Researcher: The target is FAD synthase from Methanocorpusculum labreanum: MKKIVATGTFDILHPGHIYYLEESKKLGDELWVIVAREKNVVHKPRPIVSEDQRLKMIQSLKCVDHAVLGDQTDMYKPIREIDPAVITIGFNQKWSEEKLRADLAERNICADVVRISEYTGMPFTSSTKIIDEAVRRRTK

The starting minibinder is: GRRYPGGITIYFDKDGRPYVKEDEIKDDEKDKKLLIEILEELIKESKNEKKRENLKELLEVLKAFPSLEELLMSPFN

Predicted starting complex, target first:
């Protein structure tokens, strides 16, 4: 059984998220998705959708076999428990594949790293774009 | 955002929740220590319960993770 781990915040779902998760699932047999905890998202304003709602949305996708929240304090605990063959990252992840592989190797985690390309087949492929357009339509 | 010694800015969203931008971090270990010290002072000074709770939450997260790079940039948060 080949397990794949995908990760993200998944605030306002959009086709870019769906593409990322569907392409991740194609790499193996079982797709596990780690959904970011609200308290650990501290590099940007708080996500609009609560972690429990984001988790429920992700778990409901046909391509997702399991969805879990990230660990409160140990980012690598879910990775060790799942023991994936492949970890996927989105096109805009700031860590390089090489950096991530090095961090995993340092922690004795044996997983390939694959970056999934950007989806450009539809106009609204970011949570920010959806929010901005909603604001533009509703407050102007 | 409020700028502090070392060029670090703590931003607050519209609900008063603090956050930091990863592109403003220059020296992980030094900046993490400085952020912790700043947050501890802000907590002591704060008279607003909600603001104090938000600051304590960020402080706990900063202390729990080994580096700012891991916390702010890792895919696994």
């Amino acid at each position: 059984m080949k397990k794949i781990v995908a990760t993200g915040t998944f605030d306002i779902l959009h086709p870019g998220h769906i593409y990322y998760l569907e392409e991740s699932k194609k790499l193996g047999d079982e797709l596990w998705v780690i959904v970011a905890r609200e308290k650990n998202v501290v590099h940007k304003p708080r996500p609009i959708v609560s972690e429990d709602q984001r988790l429920k949305m992700i778990q409901s996708l046909k391509c997702v076999d399991h969805a879990v929240l990230g660990d409160q304090t140990d980012m690598y605990k879910p990775i060790r428990e799942i023991d994936p063959a492949v970890i996927t990252i989105g096109f805009n992840q700031k860590w390089s594949e090489e950096k991530l592989r090095a961090d995993l190797a340092e922690r004795n985690i044996c997983a390939d790293v694959v970056r999934i390309s950007e989806y450009t087949g539809m106009p609204f492929t970011s949570s920010t774009k959806i929010i901005d357009e909603a604001v533009r339509r509703r407050t102007k | 955002g409020r700028r502090y010694p070392g060029g670090i800015t703590i931003y607050f969203d519209k609900d008063g929740r603090p956050y930091v931008k990863e592109d403003e971090i220059k020296d992980d270990e030094k900046d993490k220590k400085l952020l912790i010290e700043i947050l501890e002072e802000l907590i002591k000074e704060s008279k607003n319960e909600k603001k104090r709770e938000n600051l304590k939450e960020l402080l706990e997260v900063l202390k729990a993770f080994p580096s700012l790079e891991e916390l702010l940039m890792s895919p696994f948060n």

All structures here, and all verdicts on whether an edit strengthens, weakens or preserves binding, are computed rather than measured.

What does Phe65→Gln/Leu72→Phe/Phe76→Tyr do to the binder?

Modeller: Phe65 touches target Asn40, Thr73 and Met75, Leu72 meets target Val42 and His43, and Phe76 sits among target Thr7, Met75, Tyr76, Ile79, Ile87 and Leu100. Predicted binding is weaker. The binder shifts, and its new tyrosine lies against target Tyr20, Gly90 and Asn92. The hydroxyl may suit the greasy pocket poorly, though the other edits could contribute.

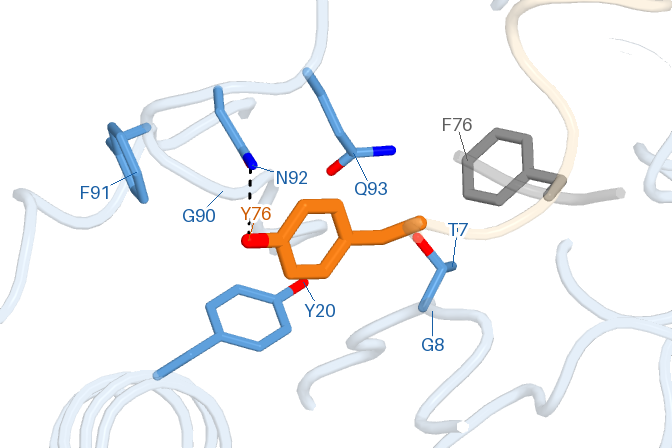
Phe76→Tyr (old side chain gray, new orange) with target Thr7, Tyr20, Gly90 and Asn92 (blue). Dashes in these pictures mark polar contacts in a single prediction; some don't hold up in repeat predictions, and the text doesn't count them.

Researcher: And Arg17→Leu/Val20→Ile/Pro75→Val?

Modeller: Arg17 hydrogen-bonds to the backbone of target Glu38 and Val41, Val20 pairs backbones with target Val42, and loop residue Pro75 contacts target Thr7, Ile89, Gln93, Trp95 and Leu100. Predicted affinity decreases. Leucine cannot make the arginine's bonds, and Val75 moves toward target Ala36 and His43 in a shifted pose. Either could matter.

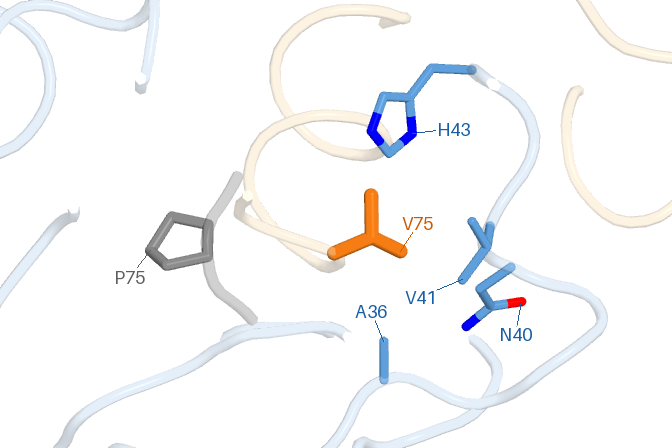
Pro75→Val with target Ala36, Asn40, Val41 and His43.

Researcher: What about Arg17→Gly/Phe65→Lys/Leu71→Glu?

Modeller: Arg17 and Phe65 have the contacts just described, and Leu71, in the third helix, rests on target Val42. The candidate is much less likely to bind, by the model, and has no reliable placement. Removing hydrogen bonds while charging two hydrophobic positions probably costs too much.

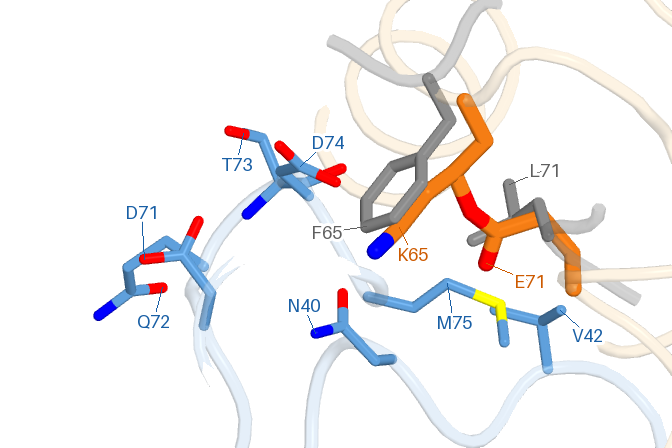
Phe65→Lys/Leu71→Glu with target Asn40, Val42, Thr73 and Met75.

Researcher: Leu71→Phe alone?

Modeller: This replaces the leucine on target Val42, and it is expected to help. The ring keeps that contact, perhaps covering the valine more fully, while binder Tyr19 gains packing on target His43. This becomes the template.

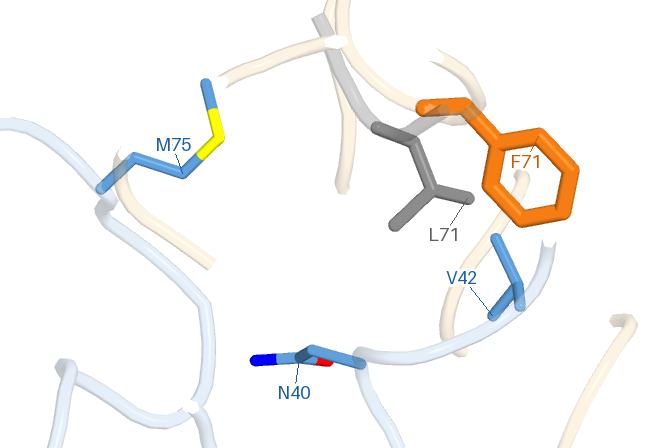
Leu71→Phe with target Asn40, Val42 and Met75.

Researcher: What does Pro75→Asp do?

Modeller: In this template, the proline bonds through its backbone to target Thr7 and touches Gln93 and Trp95. Predicted affinity decreases sharply. Asp75 reaches target Thr9 and forms a salt bridge with Lys44, but the pose shifts and binder Phe76 loses target Met75 and Tyr76. In this setting, the new polar contacts apparently fail to repay the lost packing.

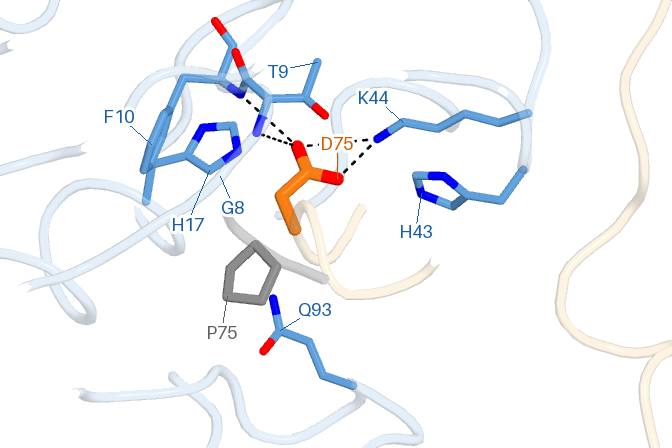
Pro75→Asp with target Gly8, Thr9 and Lys44.

Researcher: And Glu70→Ala?

Modeller: This third-helix glutamate touches target Trp95, lies near the like-charged Asp103 and forms a salt bridge with Arg107. The edit is expected to hurt. Alanine merely grazes target Met75, suggesting that the bridge and packing outweigh the repulsion.

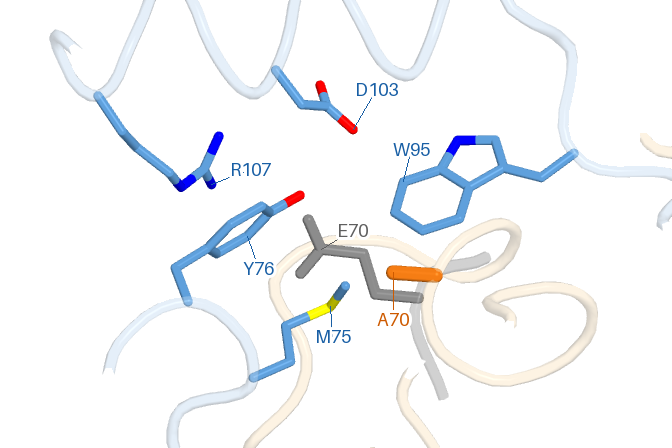
Glu70→Ala with target Met75, Trp95, Asp103 and Arg107.

Researcher: How about Glu57→Pro/Phe65→Leu/Leu72→Tyr?

Modeller: The old residues touch target Lys39, Met75 and, faintly, His43, respectively. Predicted binding is far weaker, with no dependable pose. Proline may disrupt the binder's second helix, but its effect cannot be separated from the others.

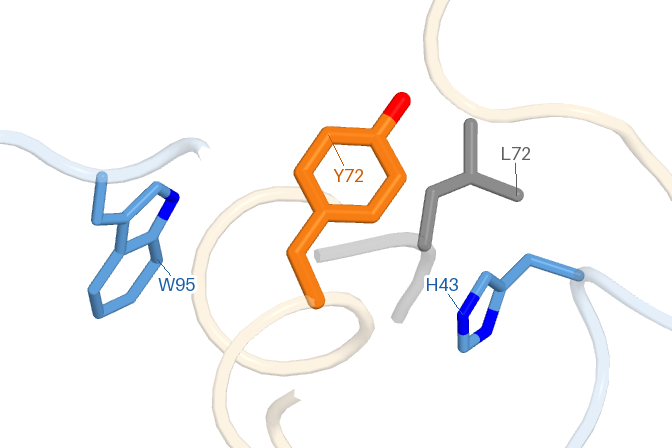
Leu72→Tyr with target His43 and Trp95.

Researcher: Phe65→Tyr/Glu69→Arg/Pro75→Phe?

Modeller: Phe65 rests on target Met75, Glu69 meets target Trp95 and Lys99, and Pro75 contacts target Thr7, Gln93 and Trp95. The model makes this candidate far less likely to bind. Arg69 finds a salt bridge to target Asp103, but the binder shifts and Phe75 holds no stable contact. That ring may be too bulky for the loop's site.

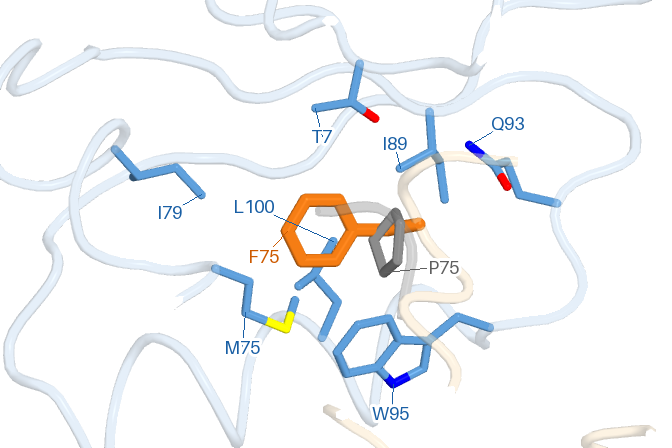
Pro75→Phe with target Thr7, Gln93 and Trp95.

Researcher: What happens with Val61→Thr/Ala64→Ser/Pro75→Asp?

Modeller: In the second helix, Val61 touches target Lys39 and Ala64 touches target Thr73. Pro75 sits as before. Predicted affinity increases, giving a new template. Thr61 makes only glancing contacts, Ser64 stays on target Thr73, and Asp75 bonds to target Gly8, Thr9 and Lys44 without the pose shifting. Since aspartate alone scores badly, the helix edits may let the binder accommodate it, though the contacts don't show how.

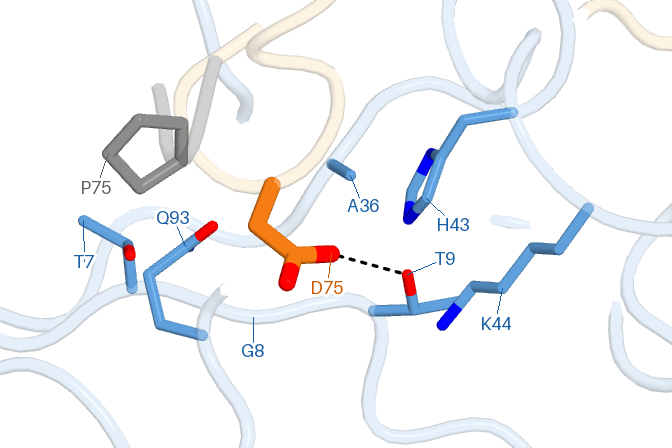
Pro75→Asp with target Gly8, Thr9 and Lys44.

Researcher: And Leu72→Val?

Modeller: Leu72 now lies against target Trp95. Predicted binding becomes much weaker. Valine only brushes target Val42 and His43, and binder Ser74 and Asn77 each lose a hydrogen bond. Leucine's shape probably both reaches the tryptophan and positions the following loop.

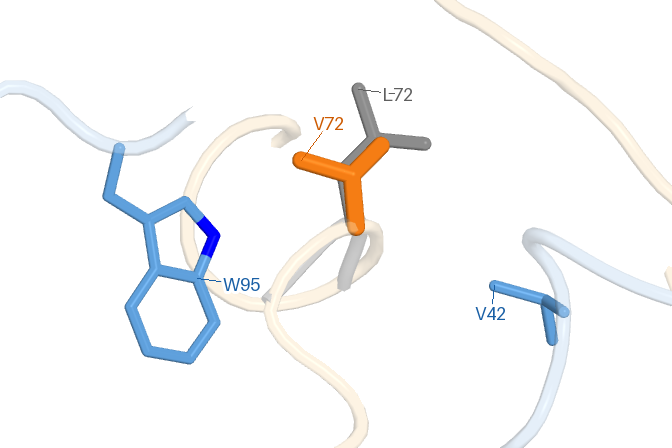
Leu72→Val with target Val42 and Trp95.

Researcher: Asn54→Gln/Thr61→Asp/Phe71→Ile?

Modeller: Asn54 grazes target Arg46, Thr61 skims target Lys39, Asn40 and Val42, and Phe71 covers that same valine. The combination is expected to hurt badly, and no trustworthy complex emerges. Losing the ring or adding a charge beside the valine could be responsible.

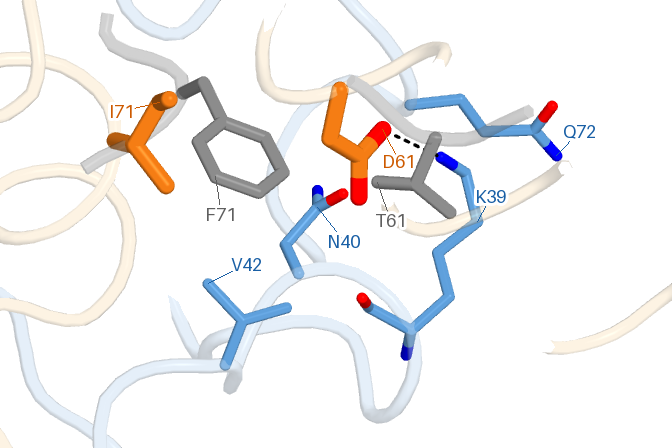
Thr61→Asp/Phe71→Ile with target Lys39, Asn40 and Val42.

Researcher: What about Tyr19→Ile/Leu72→Ile/Asn77→Gln?

Modeller: Tyr19, on the third strand, lies along target His43, Lys44 and Pro45. Leu72 meets target Trp95, and the terminal Asn77 bonds through its backbone to target Arg37 and Asn40. Predicted affinity decreases steeply, leaving the pose uncertain. These substitutions may disturb several separate anchors at once.

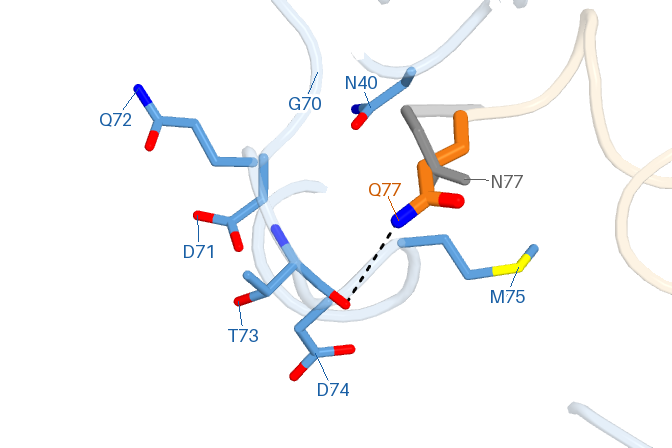
Asn77→Gln with target Asn40, Asp71 and Met75.

Researcher: Thr61→Glu by itself?

Modeller: The threonine has only light contact with target Lys39, Asn40 and Val42. By the model, the candidate is much less likely to bind, and it has no settled placement. Despite the nearby lysine, there may be too little room for a long, charged side chain.

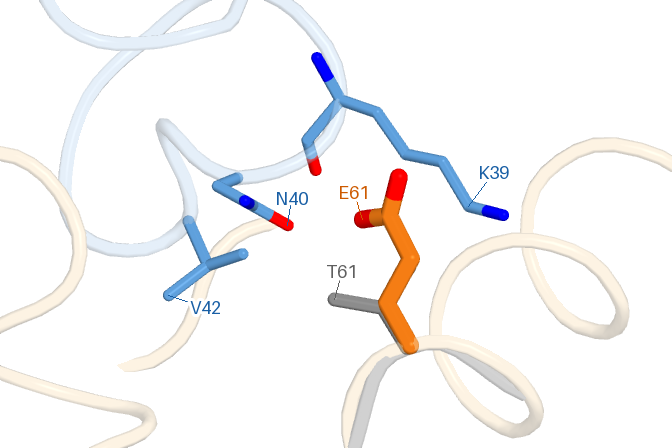
Thr61→Glu with target Lys39, Asn40 and Val42.

Researcher: And Leu58→Ser/Glu70→Asp/Ser74→Val?

Modeller: Leu58 rests on target Val42, Glu70 pairs with target Arg107, and Ser74 hydrogen-bonds to target Asn40, Val42 and His43. Predicted binding is far weaker, without a credible pose. Plausibly, serine gives up hydrophobic cover, aspartate falls short of the arginine, and valine lacks the needed hydroxyl.

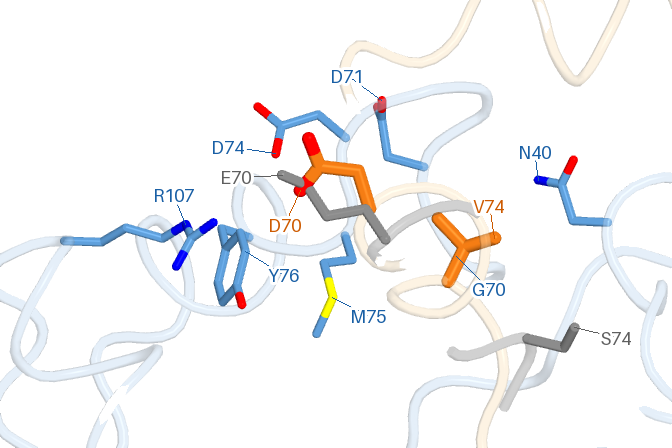
Glu70→Asp/Ser74→Val with target Asn40, Asp74 and Arg107.

Researcher: What does Val20→Tyr do?

Modeller: Val20 pairs its strand backbone with target Val42. The edit is expected to hurt considerably. Tyrosine keeps that bond and adds packing on target Val42 and His43, but binder Ser74 loses its bond to that valine and Asp75 its bridge to target Lys44. The extra bulk seems to crowd the binder's loop.

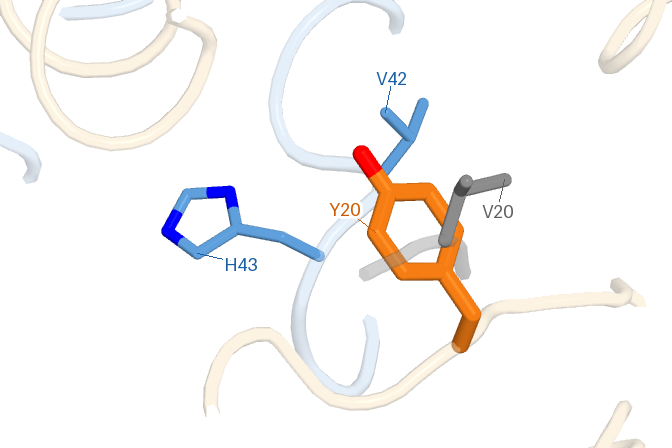
Val20→Tyr with target Val42 and His43.

Researcher: How about Tyr11→His/Glu41→Lys/Glu69→Tyr?

Modeller: Binder Tyr11 and Glu41 have no lasting target contact. Glu69 touches target Trp95 and bridges to Lys99, but sits near Asp103. Predicted binding is stronger, and this becomes the template. Tyr69 lies against all three, while binder Lys21 and Asp23 gain hydrogen bonds to target His43 and Lys94, respectively. Trading charge repulsion for aromatic packing is a plausible reason, although His11 and Lys41, still without steady contacts, could act indirectly.

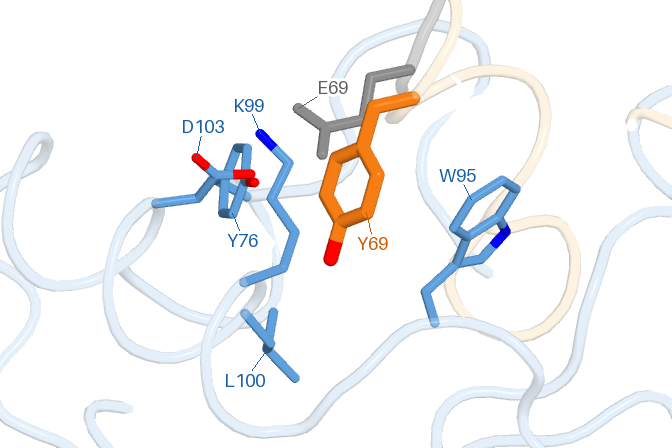
Glu69→Tyr with target Trp95, Lys99 and Asp103.

Researcher: Asp13→Glu/Arg17→Leu/Asn77→Trp?

Modeller: Asp13 brushes target Pro45 and Arg46, Arg17 bonds to target Glu38 and Val41, and Asn77 holds target Arg37 and Asn40. Predicted affinity decreases greatly. Trp77 nestles among target Thr7, Ile34, Met75 and Ile79, but the old hydrogen bonds at positions 17 and 77 disappear, as do those to target Lys94. The added packing apparently cannot replace them.

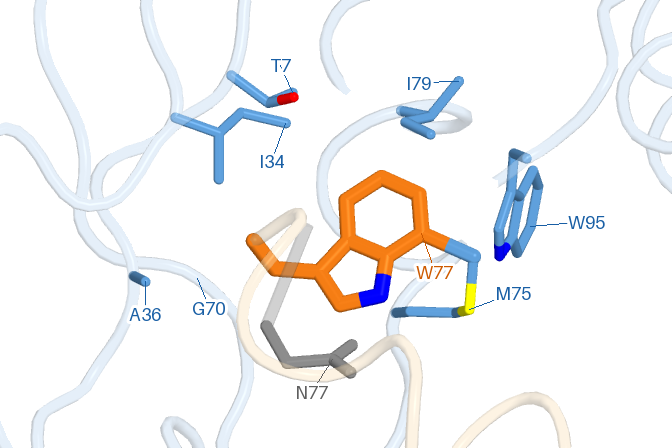
Asn77→Trp with target Thr7, Ile34, Met75 and Ile79.

Researcher: And Thr61→Gln?

Modeller: Thr61 still sits lightly against target Lys39, Asn40 and Val42. This candidate is far less likely to bind, by the model. Glutamine bonds to the backbone of target Lys39, but binder Arg17, Phe65 and Ser74 each lose a contact. As with glutamate, length may be the problem.

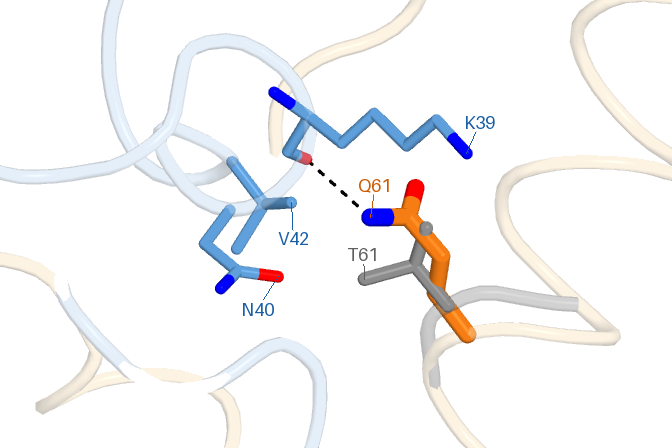
Thr61→Gln with target Lys39, Asn40 and Val42.

Researcher: Which design is best overall?

Modeller: The template carrying Tyr11→His/Glu41→Lys/Val61→Thr/Ala64→Ser/Glu69→Tyr/Leu71→Phe/Pro75→Asp. Its predicted binding is much stronger than the starting design's, and its interface is modelled with confidence.

Its sequence is: GRRYPGGITIHFDKDGRPYVKEDEIKDDEKDKKLLIEILEKLIKESKNEKKRENLKELLETLKSFPSLYEFLMSDFN

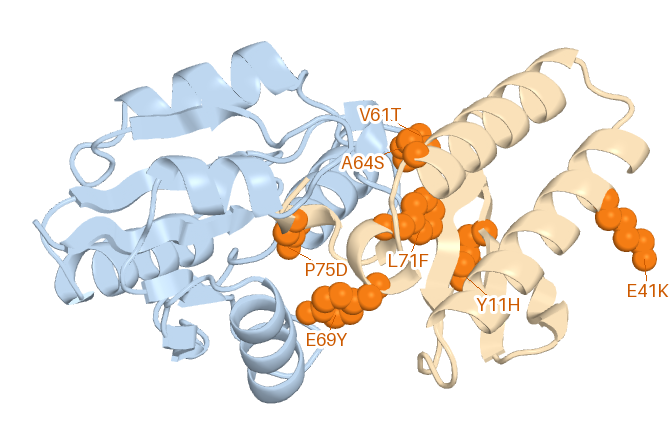
The final complex, with the target pale blue, the binder pale orange and side chains changed from the start as orange spheres.

Researcher: So what does this target want from a binder?

Modeller: The predictions favor hydrophobic cover on target Val42 from binder Leu58 and Phe71, and on target Trp95 from Leu72 and Tyr69. The binder's Phe76 fills the greasy pocket by target Ile79 and Ile87, and its Glu70 pairs with target Arg107.

Around that packing, they favor keeping the hydrogen bonds from binder Arg17, Val20, Ser74 and Asn77 to the target's stretch from Arg37 to His43, with binder Tyr19 alongside. Binder Asp75 suits target Gly8 and Thr9, but is expected to help only in company, here with Thr61 and Ser64. Several of these preferences rest on grouped edits and are less certain.

On the binder, they argue against long or acidic side chains at 61, a bulky ring at 20, shortening 70 or 72, and any new contact that displaces the established hydrogen bonds.